How does a small binder grip a surface that mixes flexible positive charges with flat aromatic rings? Charges give up water reluctantly, while rings offer greasy faces to cover. That is the problem posed by this largely helical patch of the FAD assembly factor SdhE, from an unclassified Sandarakinorhabdus.

Target: MSHDHRLRRLNFRAWHRGTKEADLLIGGFATRYAAGWNDAELRWFEAILDEQDVDVMGWAFGTIAVPPAFQGPLMDDLKKLDYVAVAMR

Starting nanobody: QVQLQESGGGLVQAGGSLRLSCAASGTTLSNYDMGWYRQAPGKQREWVAGIDTDGNTAYADFVKGRFTISRDNAKNTVFLQMNSLKPEDTAVYYCNRLTVYSSEPDGPWGKGTQVTVSS

Structure prediction before any mutation:
């Protein structure tokens, strides 16, 4: 699978979560950051996409503790939430 | 140039089923992620289901487990199987091409097909 195909598929998954709120947060994050990710960063996000949206959003908002497996600089970026305002534009 | 023709709607009792079709001309649907949308009177159009170019599917929470999107690329057609219909599903249903980097559809809307679910 080419890098471009992998990005296309993850953007589809990120933008079609099933609620508008999850779409904007998870999809908006992917639109903002994913083009620059290496393979390890892509694997991190693909694992995020396998999690429940309520958990991912709770991690991003800081209302649920982030599991150690997901901690790191990409989670720090997710918590910025500045990409949500752009996605809503 | 691009034309999308929705069909298969109708009047059905609650708990019933319908199968919607979306046929296209002026575009090759196999190149696009495709989606179904619906609009009830007085409401904004909302995304219902999507299918990517590899056949992976996604659904809005309010239809999960009841609706199935599929595609037949040889016929340039997308389908929506709608089971366990509820009165809340009453709407005009539309198909469209999905954009890659947003939830926005890509292109003009067809006329849609009316689905009416009676209690």
């Amino acid at each position: 699978m080419s890098h471009d195909h992998r990005l296309r598929r993850l953007n589809f998954r990120a933008w079609h979560r099933g609620t508008k709120e999850a779409d904007l947060l998870i999809g908006g994050f992917a639109t903002r950051y994913a083009a620059g990710w290496n393979d390890a960063e892509l694997r991190w996000f693909e694992a995020i996409l396998d999690e429940q949206d309520v958990d991912v959003m709770g991690w991003a908002f800081g209302t649920i503790a982030v599991p150690p497996a997901f901690q790191g600089p990409l989670m720090d970026d997710l918590k910025k939430l500045d990409y949500v305002a752009v996605a809503m534009r | 140039q691009v034309q999308l023709q929705e069909s298969g709607g109708g009047l059905v009792q609650a708990g019933g089923s319908l199968r919607l079709s979306c046929a296209a001309s002026g575009t090759t649907l196999s190149n696009y992620d495709m989606g179904w949308y619906r609009q009830a009177p007085g409401k904004q159009r909302e995304w219902v289901a999507g299918i990517d170019t590899d056949g992976n599917t996604a659904y809005a929470d309010f239809v999960k487990g009841r609706f199935t999107i599929s595609r037949d690329n040889a016929k340039n057609t997308v389908f929506l199987q709608m089971n366990s219909l509820k009165p809340e599903d009453t709407a005009v249903y539309y198909c469209n091409r999905l954009t890659v980097y947003s939830s926005e559809p890509d292109g003009p809307w067809g006329k849609g097909t009316q689905v009416t679910v009676s209690s």

Numbering runs sequentially along each chain, without an antibody scheme, and every change is to the nanobody. All structures and binding outcomes here are computed, not measured.

Round 1. Gly50, in CDR2, only grazes the target's Phe12. Does Gly50→Ala damage binding?

Prediction: it doesn't; binding improves. Ala50 rests against the target's Phe12 and His16, its methyl probably filling a small gap beside the rings. This becomes the current lead.

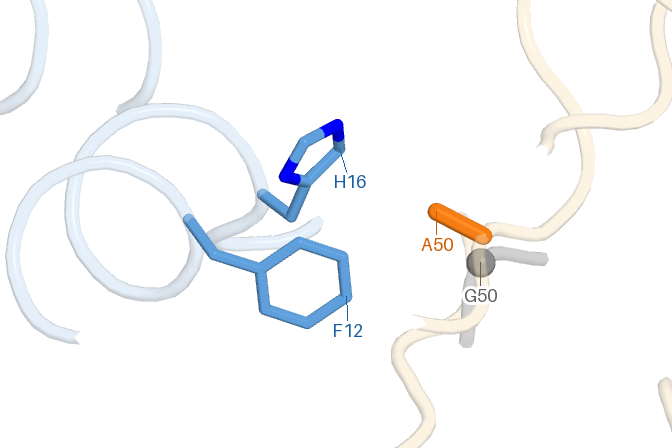
Gly50→Ala beside Phe12 and His16, with the old side chain gray, the new one orange and target residues blue. Only one of the repeated predictions is pictured each time, with dashes for its possible hydrogen bonds; the text follows the consensus of the predictions, so the two can differ.

Round 2. In CDR2, Asp52 forms a salt bridge with the target's Arg9, and both it and Ala58 touch Phe12, with Ala58 also meeting His16. Is it true that Asp52→Glu with Ala58→Ser would impair recognition?

Prediction: true, and severely. Glu52 pairs with both Arg8 and Arg9, but the pose shifts, Ser58 scarcely reaches Phe12, and the nanobody's Asp61 loses its backbone hydrogen bond to the target's Gly18. An extra salt bridge apparently cannot repay the disrupted fit.

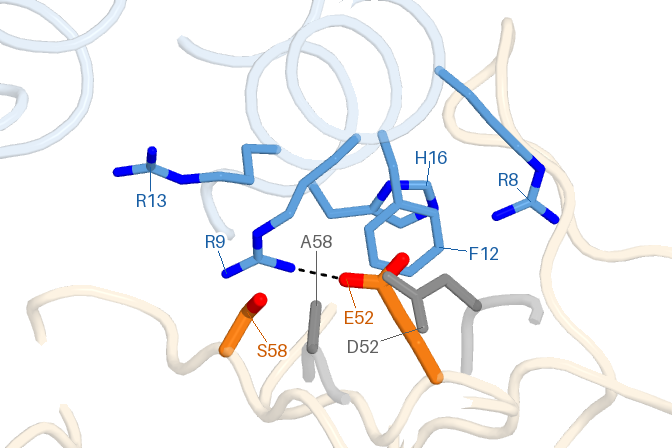
Asp52→Glu and Ala58→Ser with target Arg8, Arg9, Phe12 and His16.

Round 3. Tyr59 brushes the target's Gly18, and Ser102, in CDR3, brushes its Trp15. Would Tyr59→Asp with Ser102→Lys give a better binder?

Prediction: no, an equivalent one. Lys102 lies against the target's Trp15 and Thr31, Asp59 stays peripheral, and Ala58 loses contact with Phe12. The lead stands.

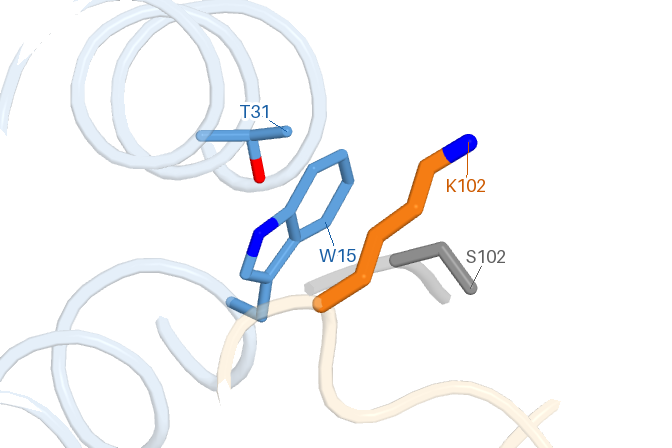
Ser102→Lys with target Trp15 and Thr31.

Round 4. Ala50 sits against the target's Phe12 and His16. Is Ala50→Lys a gain, a loss or neutral?

Prediction: a large loss, with no reliable docked arrangement. A space that suits a methyl probably cannot hold a long, charged chain.

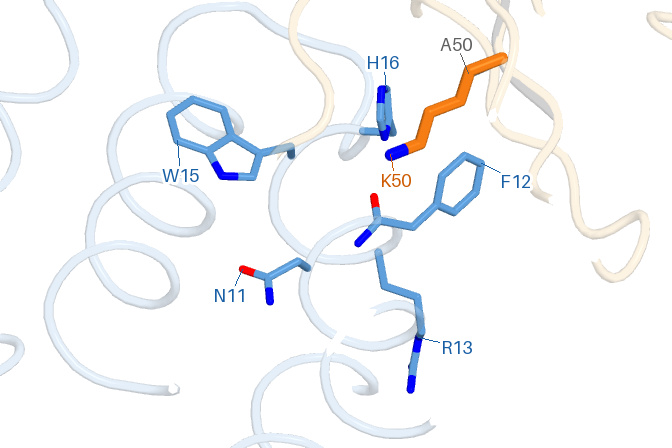
Ala50→Lys laid onto the earlier pose, near target Phe12, Trp15 and His16.

Round 5. Tyr59 and Ser102 still only skim the target's Gly18 and Trp15. Is Tyr59→His with Ser102→Val worse than the current lead?

Prediction: yes, far worse, and the complex cannot be modelled confidently. Such light original contacts don't explain this, and neither change can be singled out.

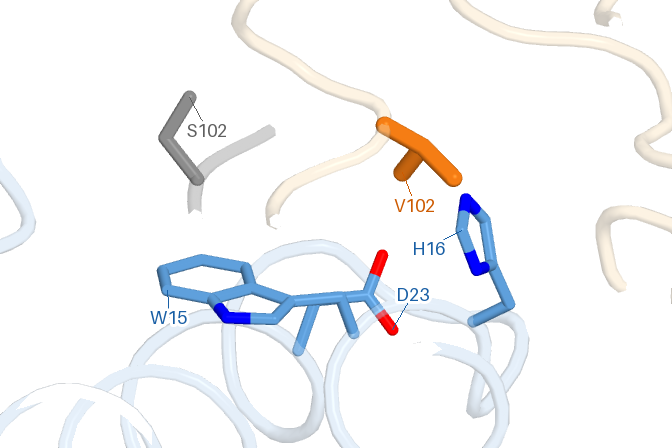
Ser102→Val laid onto the earlier pose, near target Trp15, His16 and Asp23.

Round 6. Asp52 pairs with the target's Arg9 and leans on Phe12. Does Asp52→Gly outperform the lead?

Prediction: no, it falls far behind, without a dependable pose. Glycine has no side chain for either contact and may loosen CDR2.

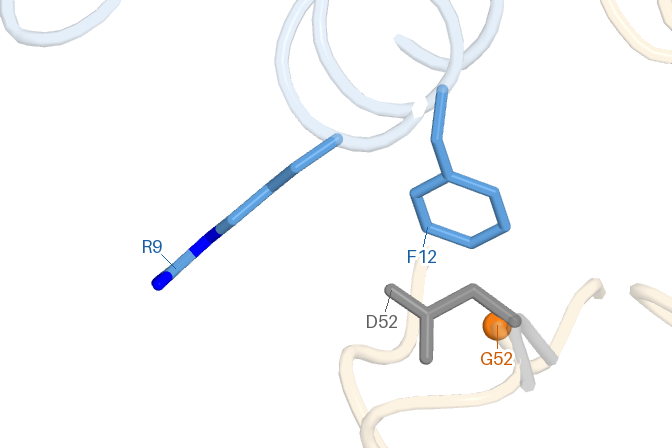
Asp52→Gly with target Arg9 and Phe12.

Round 7. Does Asp52→Val, at that same spot by the target's Arg9 and Phe12, damage binding?

Prediction: it does, badly, again leaving the placement uncertain. Valine restores bulk without charge. Together with the glycine and glutamate variants, this suggests a need for a short acid.

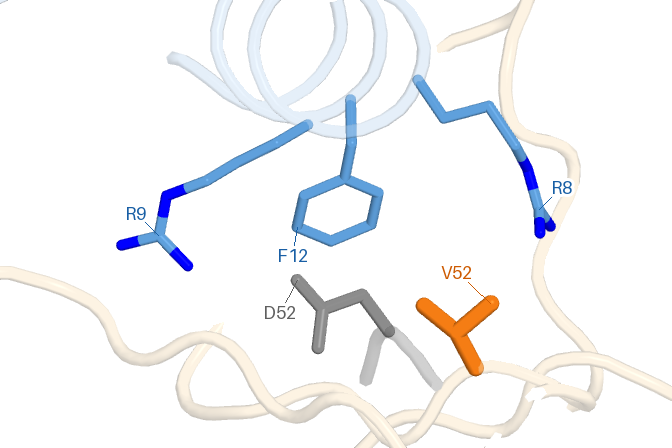
Asp52→Val with target Arg8, Arg9 and Phe12.

Round 8. Thr53, in CDR2, hardly reaches the target's Arg8. Is it true that Thr53→Ile would impair recognition?

Prediction: not true; recognition improves. Ile53 settles against Arg8, plausibly using the hydrocarbon stretch beneath arginine's charged tip. The lead now carries Ala50 and Ile53.

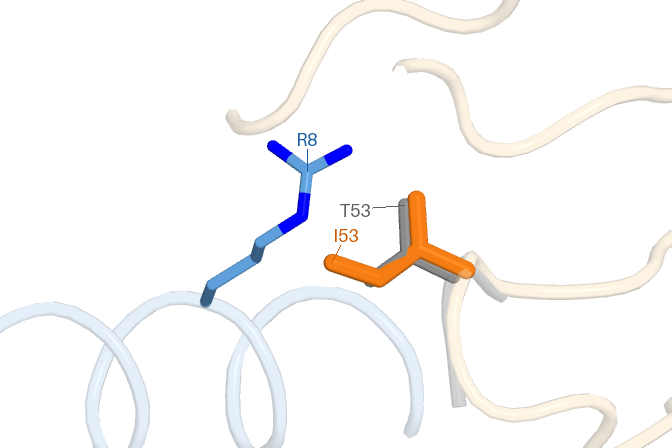
Thr53→Ile with target Arg8.

Round 9. With Ile53 resting on the target's Arg8, would Ile53→Trp give a better binder?

Prediction: no, a worse one. Trp53 touches both His5 and Arg8 on the target, so lost contact is not the explanation. The rigid ring may simply fit less comfortably.

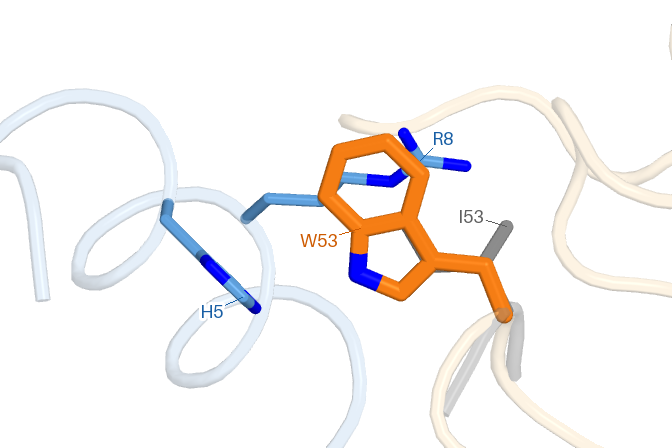
Ile53→Trp with target His5 and Arg8.

Round 10. Tyr32, in CDR1, grazes the target's Arg8, while Asn56, in CDR2, grazes Arg9 and Phe12. Is Tyr32→Ser with Asn56→Phe a gain, a loss or neutral?

Prediction: a loss. Phe56 spreads across the target's Arg9, Phe12 and Arg13, while Ser32 makes no consistent contact. Removing a ring that supports CDR1 or crowding the arginines could be responsible.

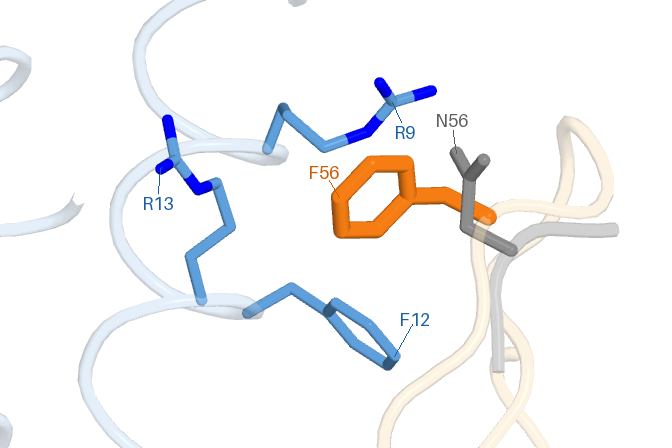
Asn56→Phe with target Arg9, Phe12 and Arg13.

Round 11. Asp33, in CDR1, forms a salt bridge with the target's Arg8 and touches Phe12; Asn56 lies at the edge of Arg9. Is Asp33→Glu with Asn56→Arg worse than the lead?

Prediction: yes, it is worse. Glu33 keeps the salt bridge, but Arg56 brings positive charge close to the target's Arg9. Repulsion is plausible, though the longer acid may contribute.

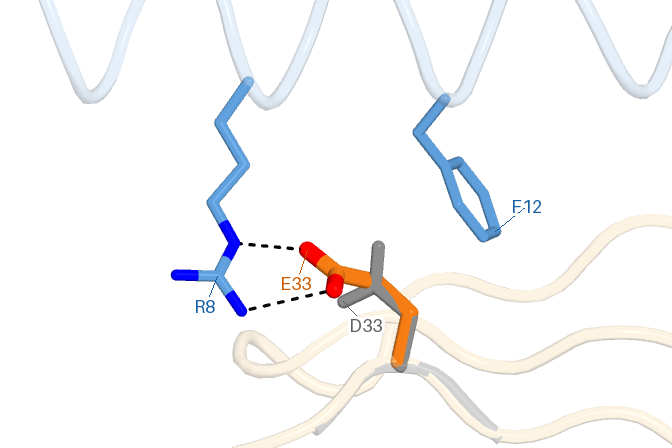
Asp33→Glu with target Arg8 and Phe12.

Round 12. Tyr32 has only a glancing contact with the target's Arg8. Does Tyr32→Phe outperform the lead?

Prediction: no, they perform alike. Phe32 is just as peripheral, so the hydroxyl seems dispensable. Tyrosine stays.

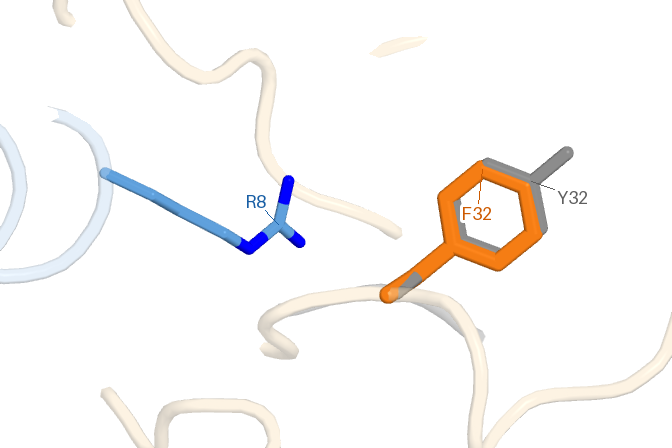
Tyr32→Phe with target Arg8.

Round 13. Asp52 and Asp54 both pair with the target's Arg9; Asp52 also touches Phe12, and Asp54 hydrogen-bonds to His5. Does Asp52→Tyr with Asp54→Glu damage binding?

Prediction: it does, heavily, and no trustworthy pose emerges. Losing Asp52 is the likely cause, given the earlier rounds, but Glu54 is not tested alone.

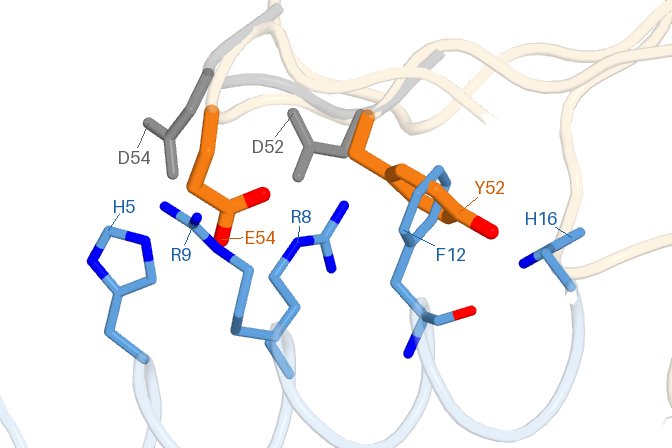
Asp52→Tyr and Asp54→Glu laid onto the earlier pose, near target His5, Arg8, Arg9 and Phe12.

Round 14. Tyr59 makes only slight contact with the target's Gly18. Is it true that Tyr59→Leu would impair recognition?

Prediction: not true; recognition holds steady. Leu59 is equally marginal, suggesting the ring adds little to the interface. The lead is unchanged.

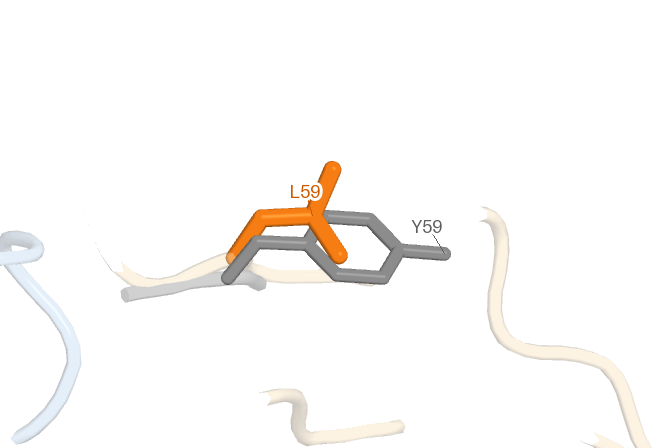
Tyr59→Leu, with no target residue close enough to draw.

Round 15. Asp33 pairs with the target's Arg8 beside Phe12. Would Asp33→Asn give a better binder?

Prediction: no, a much worse one. Asn33 still touches Phe12, but the salt bridge is gone, and new contacts from the nanobody's Tyr101 to the target's Asp4 and Leu7 don't compensate. The two side chains have nearly the same shape, which points to charge as the key.

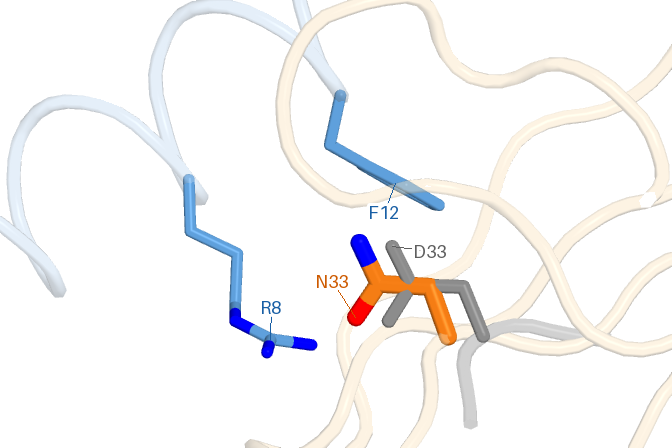
Asp33→Asn with target Arg8 and Phe12.

Round 16. Tyr101, in CDR3, lies against the target's Asn11 and makes a backbone hydrogen bond to its Thr31. Is Tyr101→Trp a gain, a loss or neutral?

Prediction: a loss. Trp101 keeps both interactions and adds the target's Leu7, so the contacts don't account for the decline.

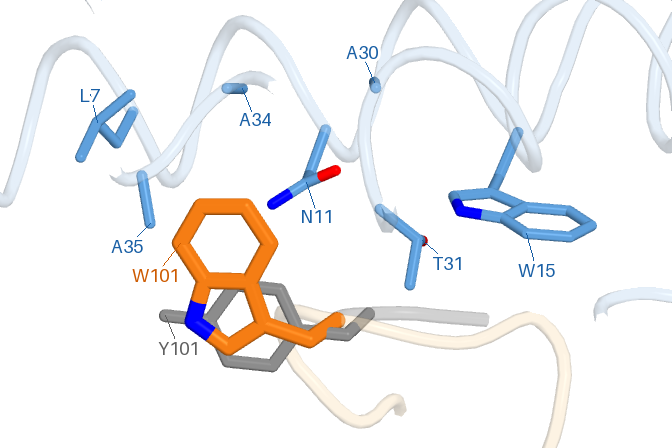
Tyr101→Trp with target Leu7, Asn11, Trp15 and Thr31.

Round 17. Ser102 skims the target's Trp15 and Thr31. Is Ser102→Thr worse than the lead?

Prediction: no, it is equivalent. Thr102 meets Thr31 more closely while Tyr101 leaves the target's Asn11, perhaps an even trade. Serine stays.

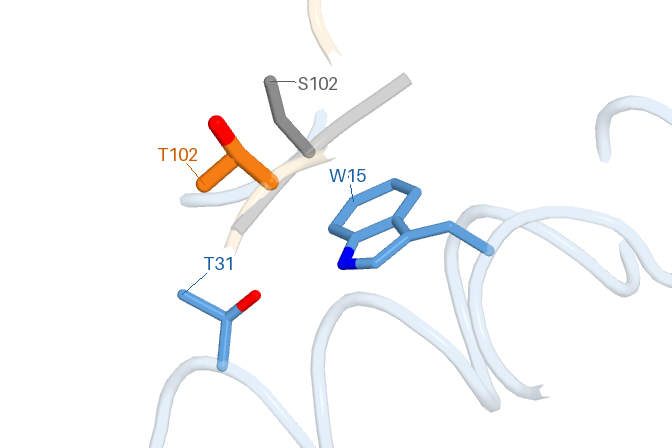
Ser102→Thr with target Trp15 and Thr31.

Round 18. Tyr101 holds its contacts with the target's Asn11 and Thr31. Does Tyr101→Ile outperform the lead?

Prediction: no, they perform alike. Ile101 keeps the backbone hydrogen bond but gives up Asn11, so a ring appears optional here. The change is not kept.

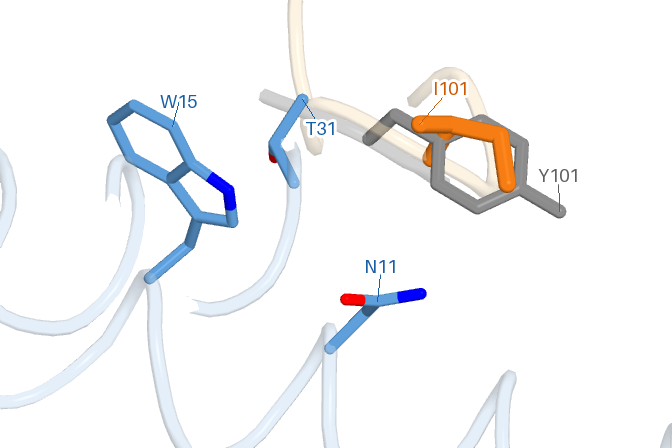
Tyr101→Ile with target Asn11, Trp15 and Thr31.

Round 19. In CDR3, Val100 rests on the target's Arg8, and Ser102 brushes Trp15 and Thr31. Does Val100→Arg with Ser102→Gly damage binding?

Prediction: it doesn't; binding improves, and both changes are kept. Arg100 stays against Arg8 despite their like charges and forms a salt bridge with the target's Asp4. Gly102 just grazes Trp15, while Tyr101 trades Asn11 and Thr31 for a hydrogen bond to Asp4 and contact with Leu7. The new charge pair may outweigh the repulsion, and glycine may let the loop adjust, but their effects cannot be separated.

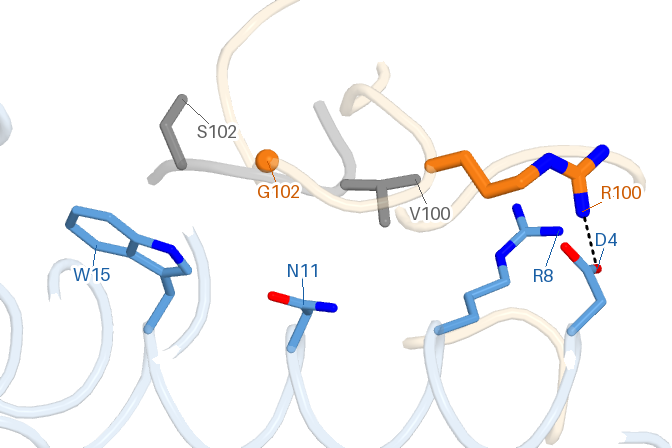
Val100→Arg and Ser102→Gly with target Asp4, Arg8, Asn11 and Trp15.

The best design combines Gly50→Ala, Thr53→Ile, Val100→Arg and Ser102→Gly. It has a confidently modelled interface and is predicted to bind far better than the start.

Final nanobody: QVQLQESGGGLVQAGGSLRLSCAASGTTLSNYDMGWYRQAPGKQREWVAAIDIDGNTAYADFVKGRFTISRDNAKNTVFLQMNSLKPEDTAVYYCNRLTRYGSEPDGPWGKGTQVTVSS

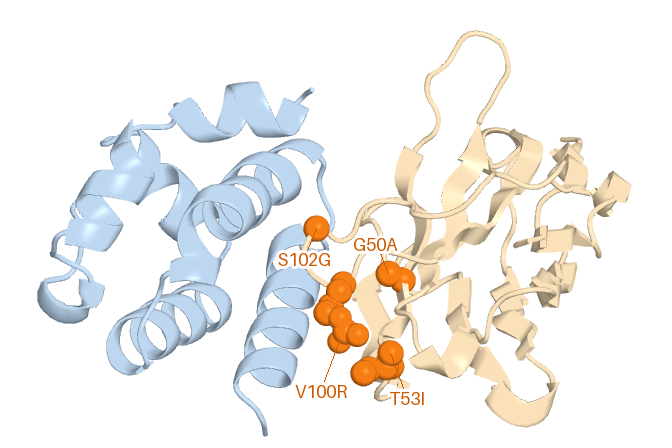
The final complex, with the target pale blue, the nanobody pale orange and the changed side chains as orange spheres.

So what does this target want? The predictions favor short acids facing its arginines: Asp33 for Arg8 and Asp52 for Arg9, with Asp54 hydrogen-bonding to His5 nearby. They favor compact nonpolar side chains alongside, with Ala50 and Ala58 against the target's Phe12 and His16, and Ile53 along Arg8. In CDR3, they favor Arg100 reaching the target's Asp4, at least when accompanied by Gly102. The nanobody's Trp47, Asp61 and Ser103 complete the modelled interface at the target's His16, Gly18 and Trp15, though none is varied here.

The predictions argue against neutralizing Asp33, replacing Asp52, putting lysine at 50 or putting tryptophan at 53 or 101. They also counsel caution with large residues at 56, which appear only in paired changes. On this surface, well-placed charge and a snug fit seem to matter more than extra contact.